Interviewer: What surface does this nanobody cover?

Designer: A largely helical face of a tetratricopeptide repeat protein from Streptomyces lunaelactis, with hydrophobic side chains lying among arginines and acidic residues.

Interviewer: The target sequence is: MCEQRLGKEDGTTVLATGNLAGSLFGLGEYRTALTLYQDMHRRRRRASGENSLVTLHAEANIAITLHKLGDYEEARAINADLLPRFERAAGKDHSGTTLTRSRLVMNLRALGRDEEADEVHGGIPRF

The starting nanobody is: EVQLVESGGGVVQPGGSLRLSCVASRIEFPNPRFAWYRQTPGNQRDWLATIFLEELLYYADSVKGRFTVSRDNAKNTVYLQMNSLRPEDTALYYCRDRNEKYWGQGTLVTVSS

Backbone model:
Amino acid sequence: MCEQRLGKEDGTTVLATGNLAGSLFGLGEYRTALTLYQDMHRRRRRASGENSLVTLHAEANIAITLHKLGDYEEARAINADLLPRFERAAGKDHSGTTLTRSRLVMNLRALGRDEEADEVHGGIPRF
Amino acid sequence: EVQLVESGGGVVQPGGSLRLSCVASRIEFPNPRFAWYRQTPGNQRDWLATIFLEELLYYADSVKGRFTVSRDNAKNTVYLQMNSLRPEDTALYYCRDRNEKYWGQGTLVTVSS
């Protein structure tokens, strides 16, 4: 089976897998998309390391998909771990960081943990 | 018929330890998507931990630092090592392929003084 020989971390192969996963996600095929996003994450982690931006984005896609599947606490745990890693890798204002913060808020609200969600969001501006 | 068989539950004192096992039969293994859950009477099942790939692990806040997931692909087995057990850890414990809907019978853990 050609599946057993797909161990190399080819950038073209990773990009093609990501496009397919995104299309499946857009079609609502979340369980299949999740399998592909997990494979992308594995490949990017091996090629670029655990904390590279490409690896963090791949891991974020797993959490997004889990949220769509209703697995809110698991998605929250991933995003809570990702947020400080994005901050260290790219800074607080980077889009990956701000998106992860927003997704963590969404996870918490879906879980009914609104006080924690408000803390992550940064609270109400003072005036 | 695909079966996930949990074992290793029992009665233990607060502060004690147990190791649970989840053995998969007729499921394609290794499976990077196994997860542990628990359920108290009258409540929904709570996610505890997931193993992604051999190296990537996530835990619920309630068990982080106390519970450890591992697996042995040669034995088609996933483990949950539970340390520093508390009375609130009393529950039926389940393992599942996270992407499938199969549930085993669970294994009961009772933490009581």

How should I read the results?

Designer: Every structure and change in binding is computed, with nothing measured. Swaps are always in the binder, and numbering runs sequentially along each chain, without an antibody scheme.

Interviewer: Categorise the first candidate: L to A at position 53 with R to K at position 98.

Designer: Affinity-enhancing, by prediction, so it becomes the working design. Position 53 gives up target R42. K98 drops the arginine's contacts with target Q38 and L66, but forms salt bridges to both D71 and E74, where R98 reaches only E74. That pairing may help, though neither swap is isolated.

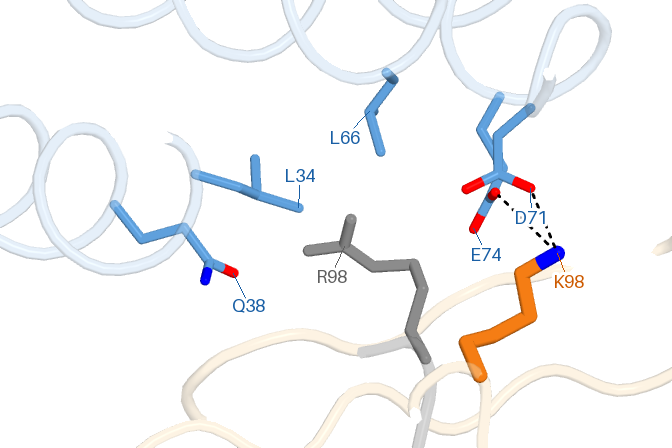
R to K at position 98 near target Q38, D71 and E74, with the old side chain gray, the new orange and target residues blue. These views use one predicted model apiece and draw its polar contacts as dashes; the text follows the consensus of the predictions, so the two can differ.

Interviewer: Does F to L at position 52 with A to P at position 53 strengthen or weaken binding?

Designer: It is predicted to weaken it. The binder shifts, and where F52 rests against target Q38 and I62, leucine only grazes L66. Proline makes no lasting contact and may constrain the CDR2 loop.

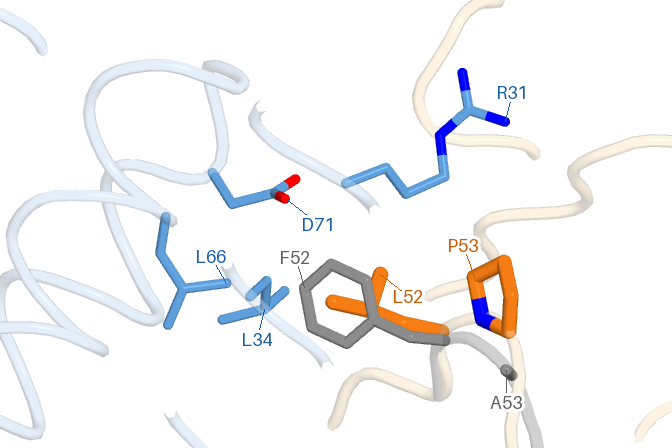
F to L at position 52 and A to P at position 53 near target L34 and L66, the old binder overlaid on the new pose.

Interviewer: With A to S at position 53, does it bind more or less avidly?

Designer: More avidly in the model, and serine is kept. Neither residue holds a target contact, so the cause is unclear, although binder E55 now settles against target R45.

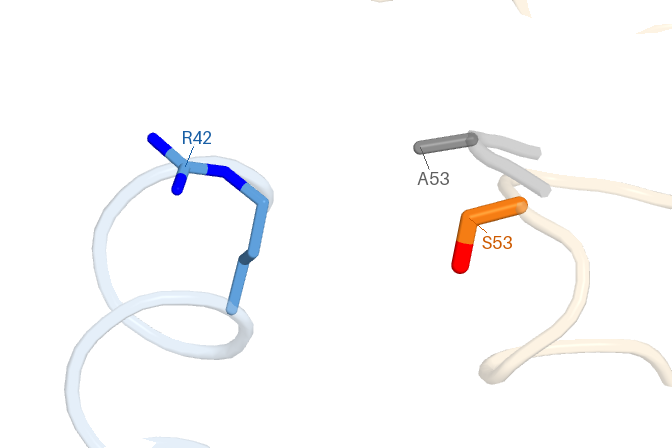
A to S at position 53, with target R42.

Interviewer: Is F to I at position 29 with F to R at position 52 an improvement?

Designer: No, a large predicted step backward, with no reliable placement on the target. F29 only brushes target R31, so I suspect the charge at position 52, where phenylalanine meets the target's hydrophobic I62.

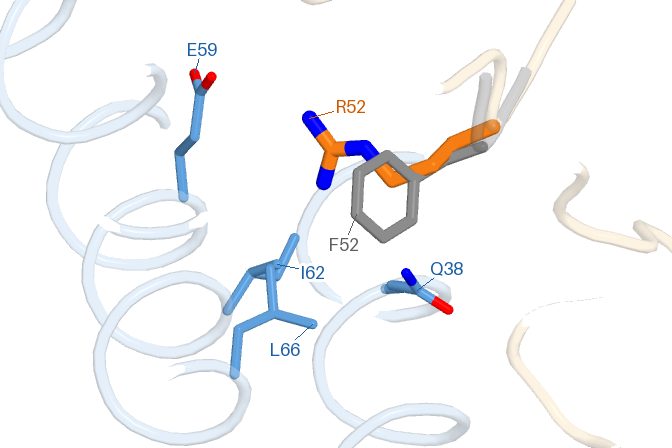
F to R at position 52, with target Q38, I62 and L66.

Interviewer: How would you class E to S at position 54 with E to G at position 55?

Designer: As affinity-reducing, by prediction. S54 gains contact with target Q38 and a backbone hydrogen bond to R45, but glycine surrenders E55's packing and salt bridge with that arginine, plausibly the greater loss.

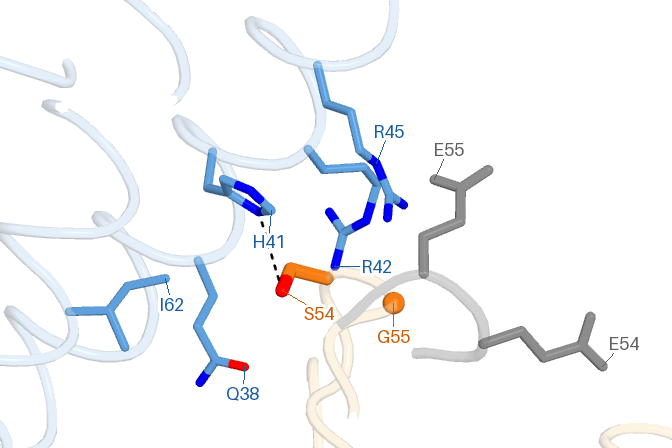
E to S at position 54 and E to G at position 55 near target Q38 and R45, the old binder overlaid on the new pose.

Interviewer: Stronger or weaker with K to L at position 98 and K to N at position 101?

Designer: Predicted to be far weaker, without a dependable pose. K101 has no stable contact to lose, so the likelier cause is that leucine cannot replace K98's salt bridges to target D71 and E74.

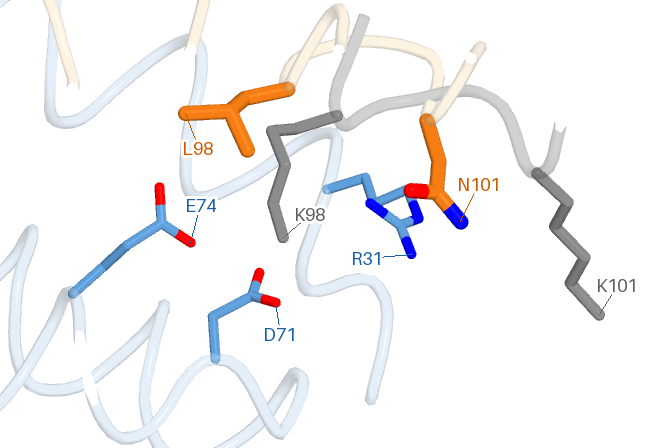
K to L at position 98 and K to N at position 101, with target R31, D71 and E74.

Interviewer: How avidly does it bind with F to L at position 52 and L to A at position 56?

Designer: Much less avidly, the model says. L52 keeps target Q38 but loses I62, while alanine loses L56's contacts with target H41 and E59. Shrinking both probably leaves this patch underfilled.

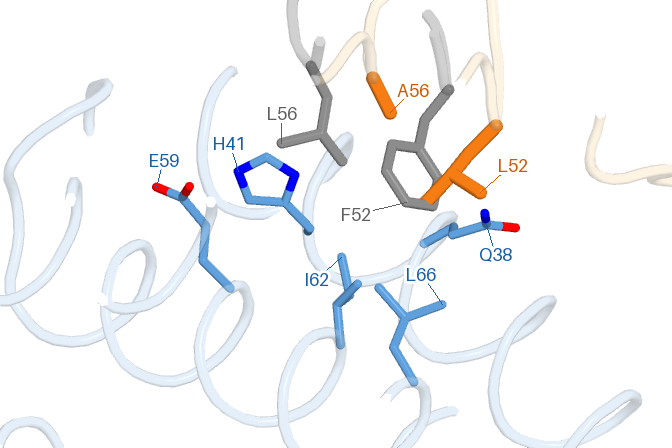
F to L at position 52 and L to A at position 56, with target Q38, H41, E59 and I62.

Interviewer: Does N to D at position 31 with F to L at position 52 improve on the working design?

Designer: No, it's predicted to be on par, and is set aside. D31 loses the asparagine's hydrogen bonds to target T35 and Q38. L52 lies against target Q38 and L66, suggesting that a smaller hydrophobic residue can sometimes serve here.

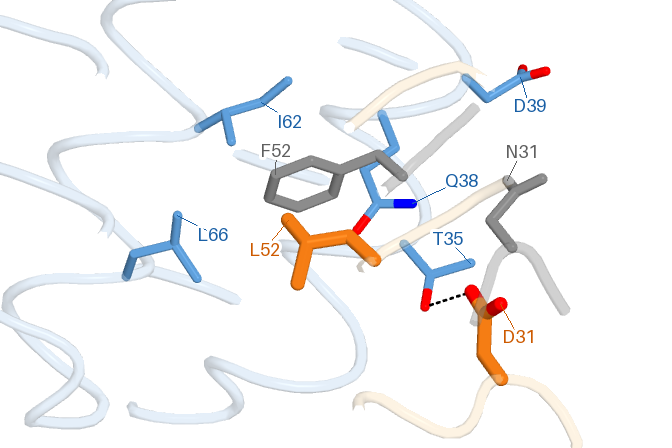
N to D at position 31 and F to L at position 52, with target T35, Q38 and L66.

Interviewer: Categorise R to S at position 33 with E to G at position 55.

Designer: Computed as affinity-reducing. Serine gives up R33's packing against target L34 and its salt bridges to D71 and E74, while glycine lets go of target R45. The binder shifts, perhaps because two separate anchors disappear together.

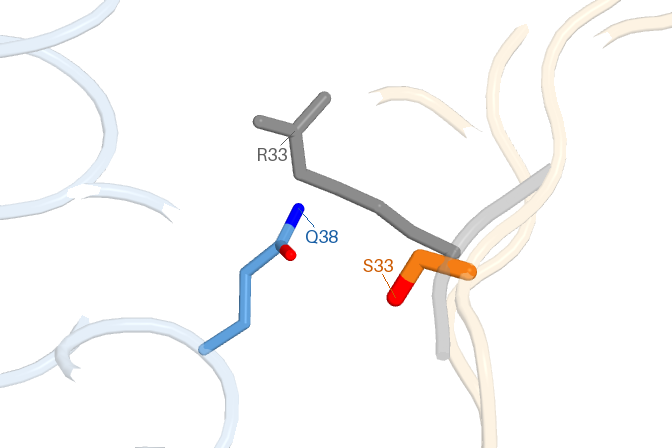
R to S at position 33 near target Q38, the old binder overlaid on the new pose.

Interviewer: Does R to Y at position 33 with K to V at position 98 strengthen or weaken binding?

Designer: It is expected to weaken it greatly, and no convincing pose emerges. Both positive charges facing target D71 and E74 are gone, presumably leaving those carboxylates without partners.

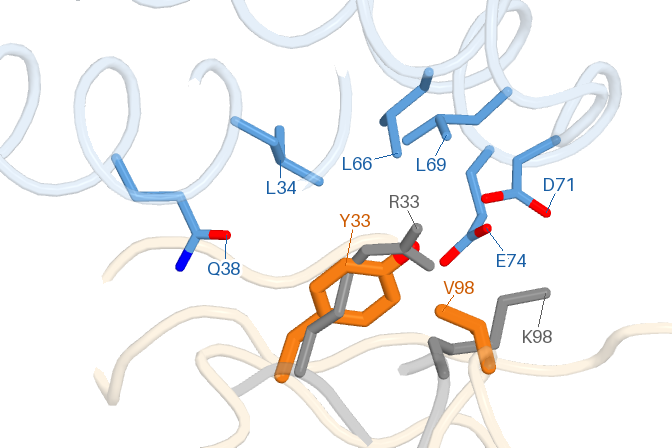
R to Y at position 33 and K to V at position 98, overlaid on the earlier pose near target D71 and E74.

Interviewer: More or less avid with L to A at position 56 alone?

Designer: Far less avid, by prediction. Leucine fits against target H41 and E59, whereas alanine's methyl group scarcely reaches H41. This single swap suggests that position 56 needs bulk.

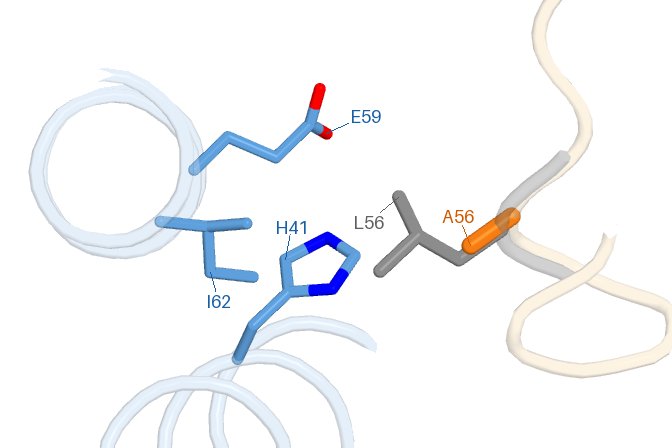
L to A at position 56, with target H41, E59 and I62.

Interviewer: Is E to K at position 55 with Y to V at position 59 an improvement?

Designer: No, predicted binding is level, so neither is kept. Lysine loses the salt bridge to target R45 yet still lies against it, hinting that length matters more than charge here. Position 59 loses only glancing contacts, and binder D61 gains a possibly compensating bridge to target R76.

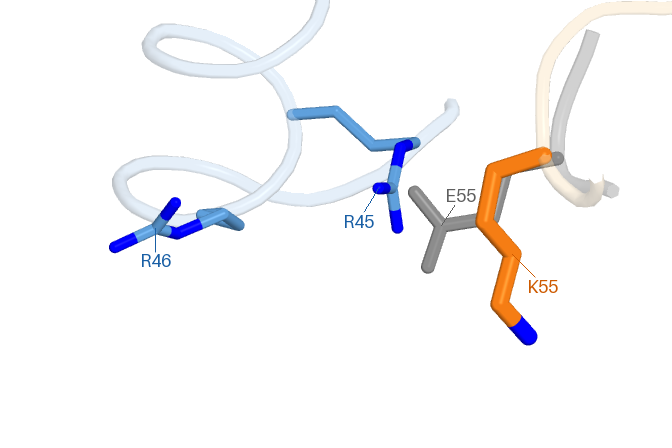
E to K at position 55, with target R45 and R46.

Interviewer: Which category fits R to K at position 33 with L to M at position 56?

Designer: Strongly affinity-reducing in the model. In a shifted pose, methionine keeps target H41 and E59 and adds I62, but K33 meets target Q38 instead of bridging D71 and E74. Arginine's reach may matter beyond its charge, though methionine could share the blame.

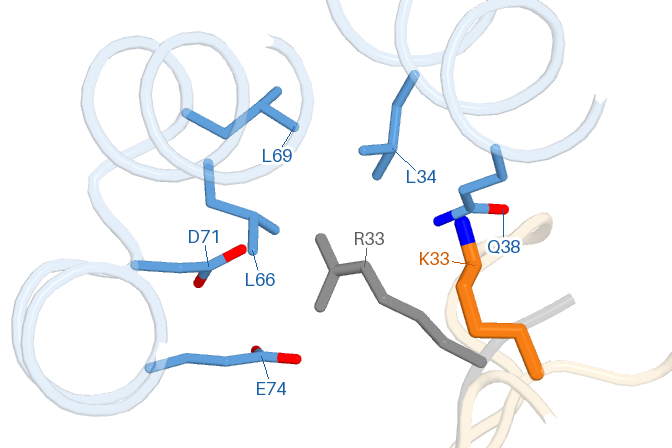
R to K at position 33, with target Q38, D71 and E74.

Interviewer: Stronger or weaker with F to L at position 52 and L to F at position 56?

Designer: Neither; predicted binding stays about the same, and the working design stands. F56 covers target Q38, H41 and I62, while L52 meets target Q38 and L66. The binder shifts and its R33 loses target L34 and E74, so gains and losses may cancel.

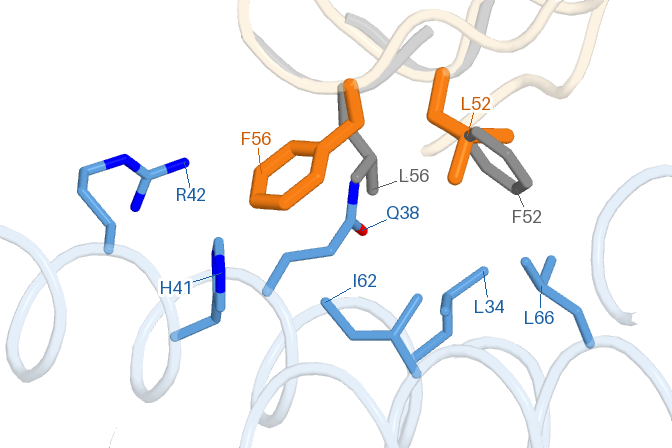
F to L at position 52 and L to F at position 56 near target Q38, H41 and I62, the old binder overlaid on the new pose.

Interviewer: How avidly does the candidate with R to V at position 33 and K to E at position 98 bind?

Designer: Far less avidly, by prediction, with no trustworthy pose. Both partners of target D71 and E74 vanish, and the new glutamate probably repels those acids.

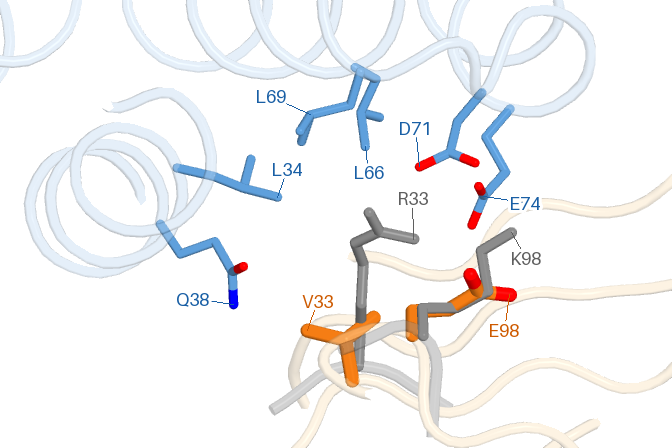
R to V at position 33 and K to E at position 98, overlaid on the earlier pose near target D71 and E74.

Interviewer: Is T to R at position 50 with Y to H at position 58 an improvement?

Designer: No, a major predicted setback, and the binder cannot be placed with confidence. T50 hydrogen-bonds to target E74, where arginine may be too large. Y58 bonds to target E59 and covers A77, I78 and D81, a span histidine may not match.

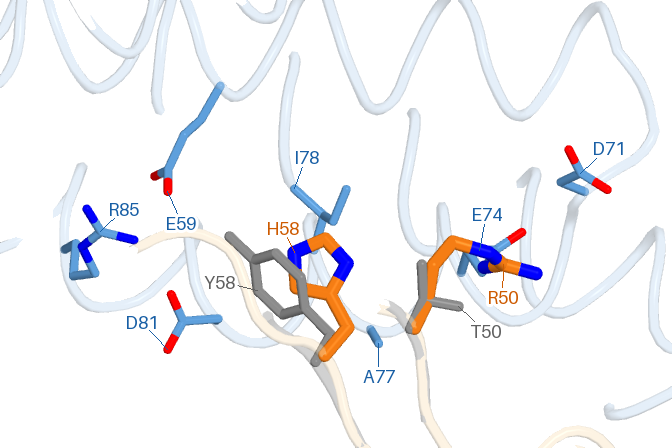
T to R at position 50 and Y to H at position 58, overlaid on the earlier pose near target E59, E74 and I78.

Interviewer: Categorise E to S at position 54 alone.

Designer: Affinity-neutral in the model, and not adopted. Neither residue holds on to the target. That points to the glycine at position 55 as the liability in their earlier pairing.

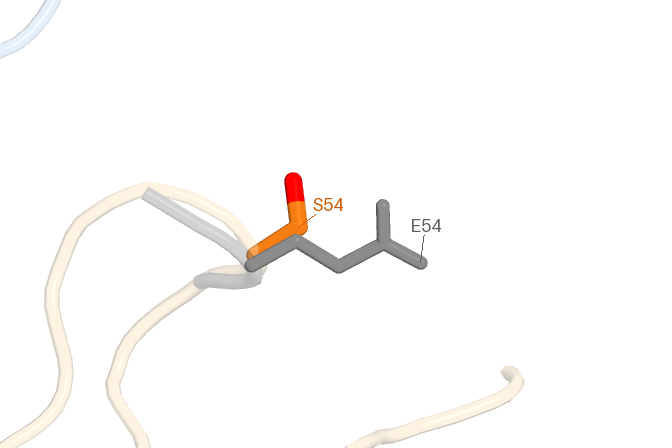
E to S at position 54, with no target residue near enough to draw.

Interviewer: Does P to T at position 32 with L to Y at position 56 strengthen or weaken binding?

Designer: It is predicted to strengthen it, and both are kept. Tyrosine covers target Q38, H41 and I62, as phenylalanine does, but also hydrogen-bonds to H41 and the backbone of Q38 and R42. As the pose shifts, binder E55 gains a bridge to target R42 and binder R33 loses target E74. Position 32 has no steady contact either way, so tyrosine looks the likelier contributor, but removing proline could also matter.

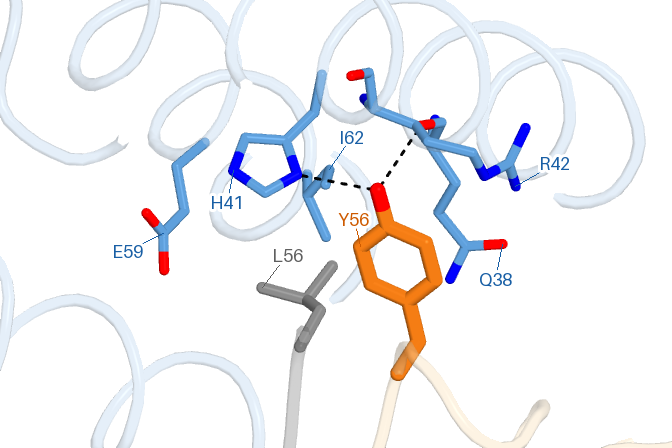
L to Y at position 56, with target Q38, H41, R42 and I62.

Interviewer: Which design comes out best overall?

Designer: That one, predicted to bind far better than the start, with a confidently modelled interface. It carries T32, S53, Y56 and K98: EVQLVESGGGVVQPGGSLRLSCVASRIEFPNTRFAWYRQTPGNQRDWLATIFSEEYLYYADSVKGRFTVSRDNAKNTVYLQMNSLRPEDTALYYCRDKNEKYWGQGTLVTVSS

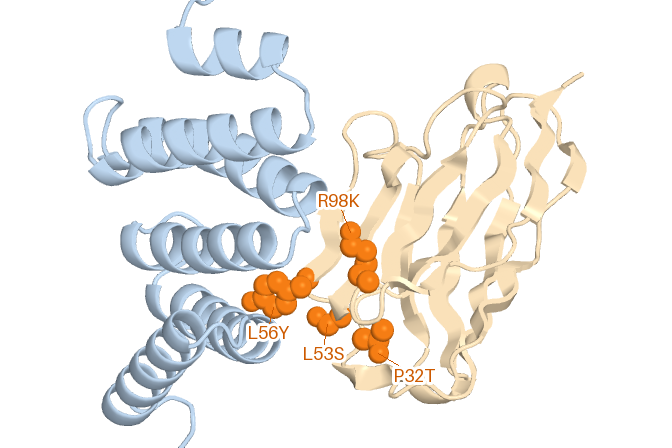
The final complex, with the target pale blue, the binder pale orange and side chains that differ from the start as orange spheres.

Interviewer: What does this target want from a binder?

Designer: The predictions favor positive charges facing target D71 and E74: arginine at binder position 33 and lysine at 98. Against target Q38, H41 and I62, they favor a large residue at 56, with hydrogen-bonding tyrosine in the best candidate. Position 52 suits a hydrophobic side chain, 53 serine, and 55 something long enough to reach target R45. Binder W47, T50 and Y58 complete the interface along target E73, E74 and I78, though none is tested alone.

They argue most directly against alanine at 56. From paired swaps, and so less certainly, they also disfavor replacing R33, removing the positive charge at 98, arginine at 50 or 52, proline at 53, glycine at 55 and histidine at 58.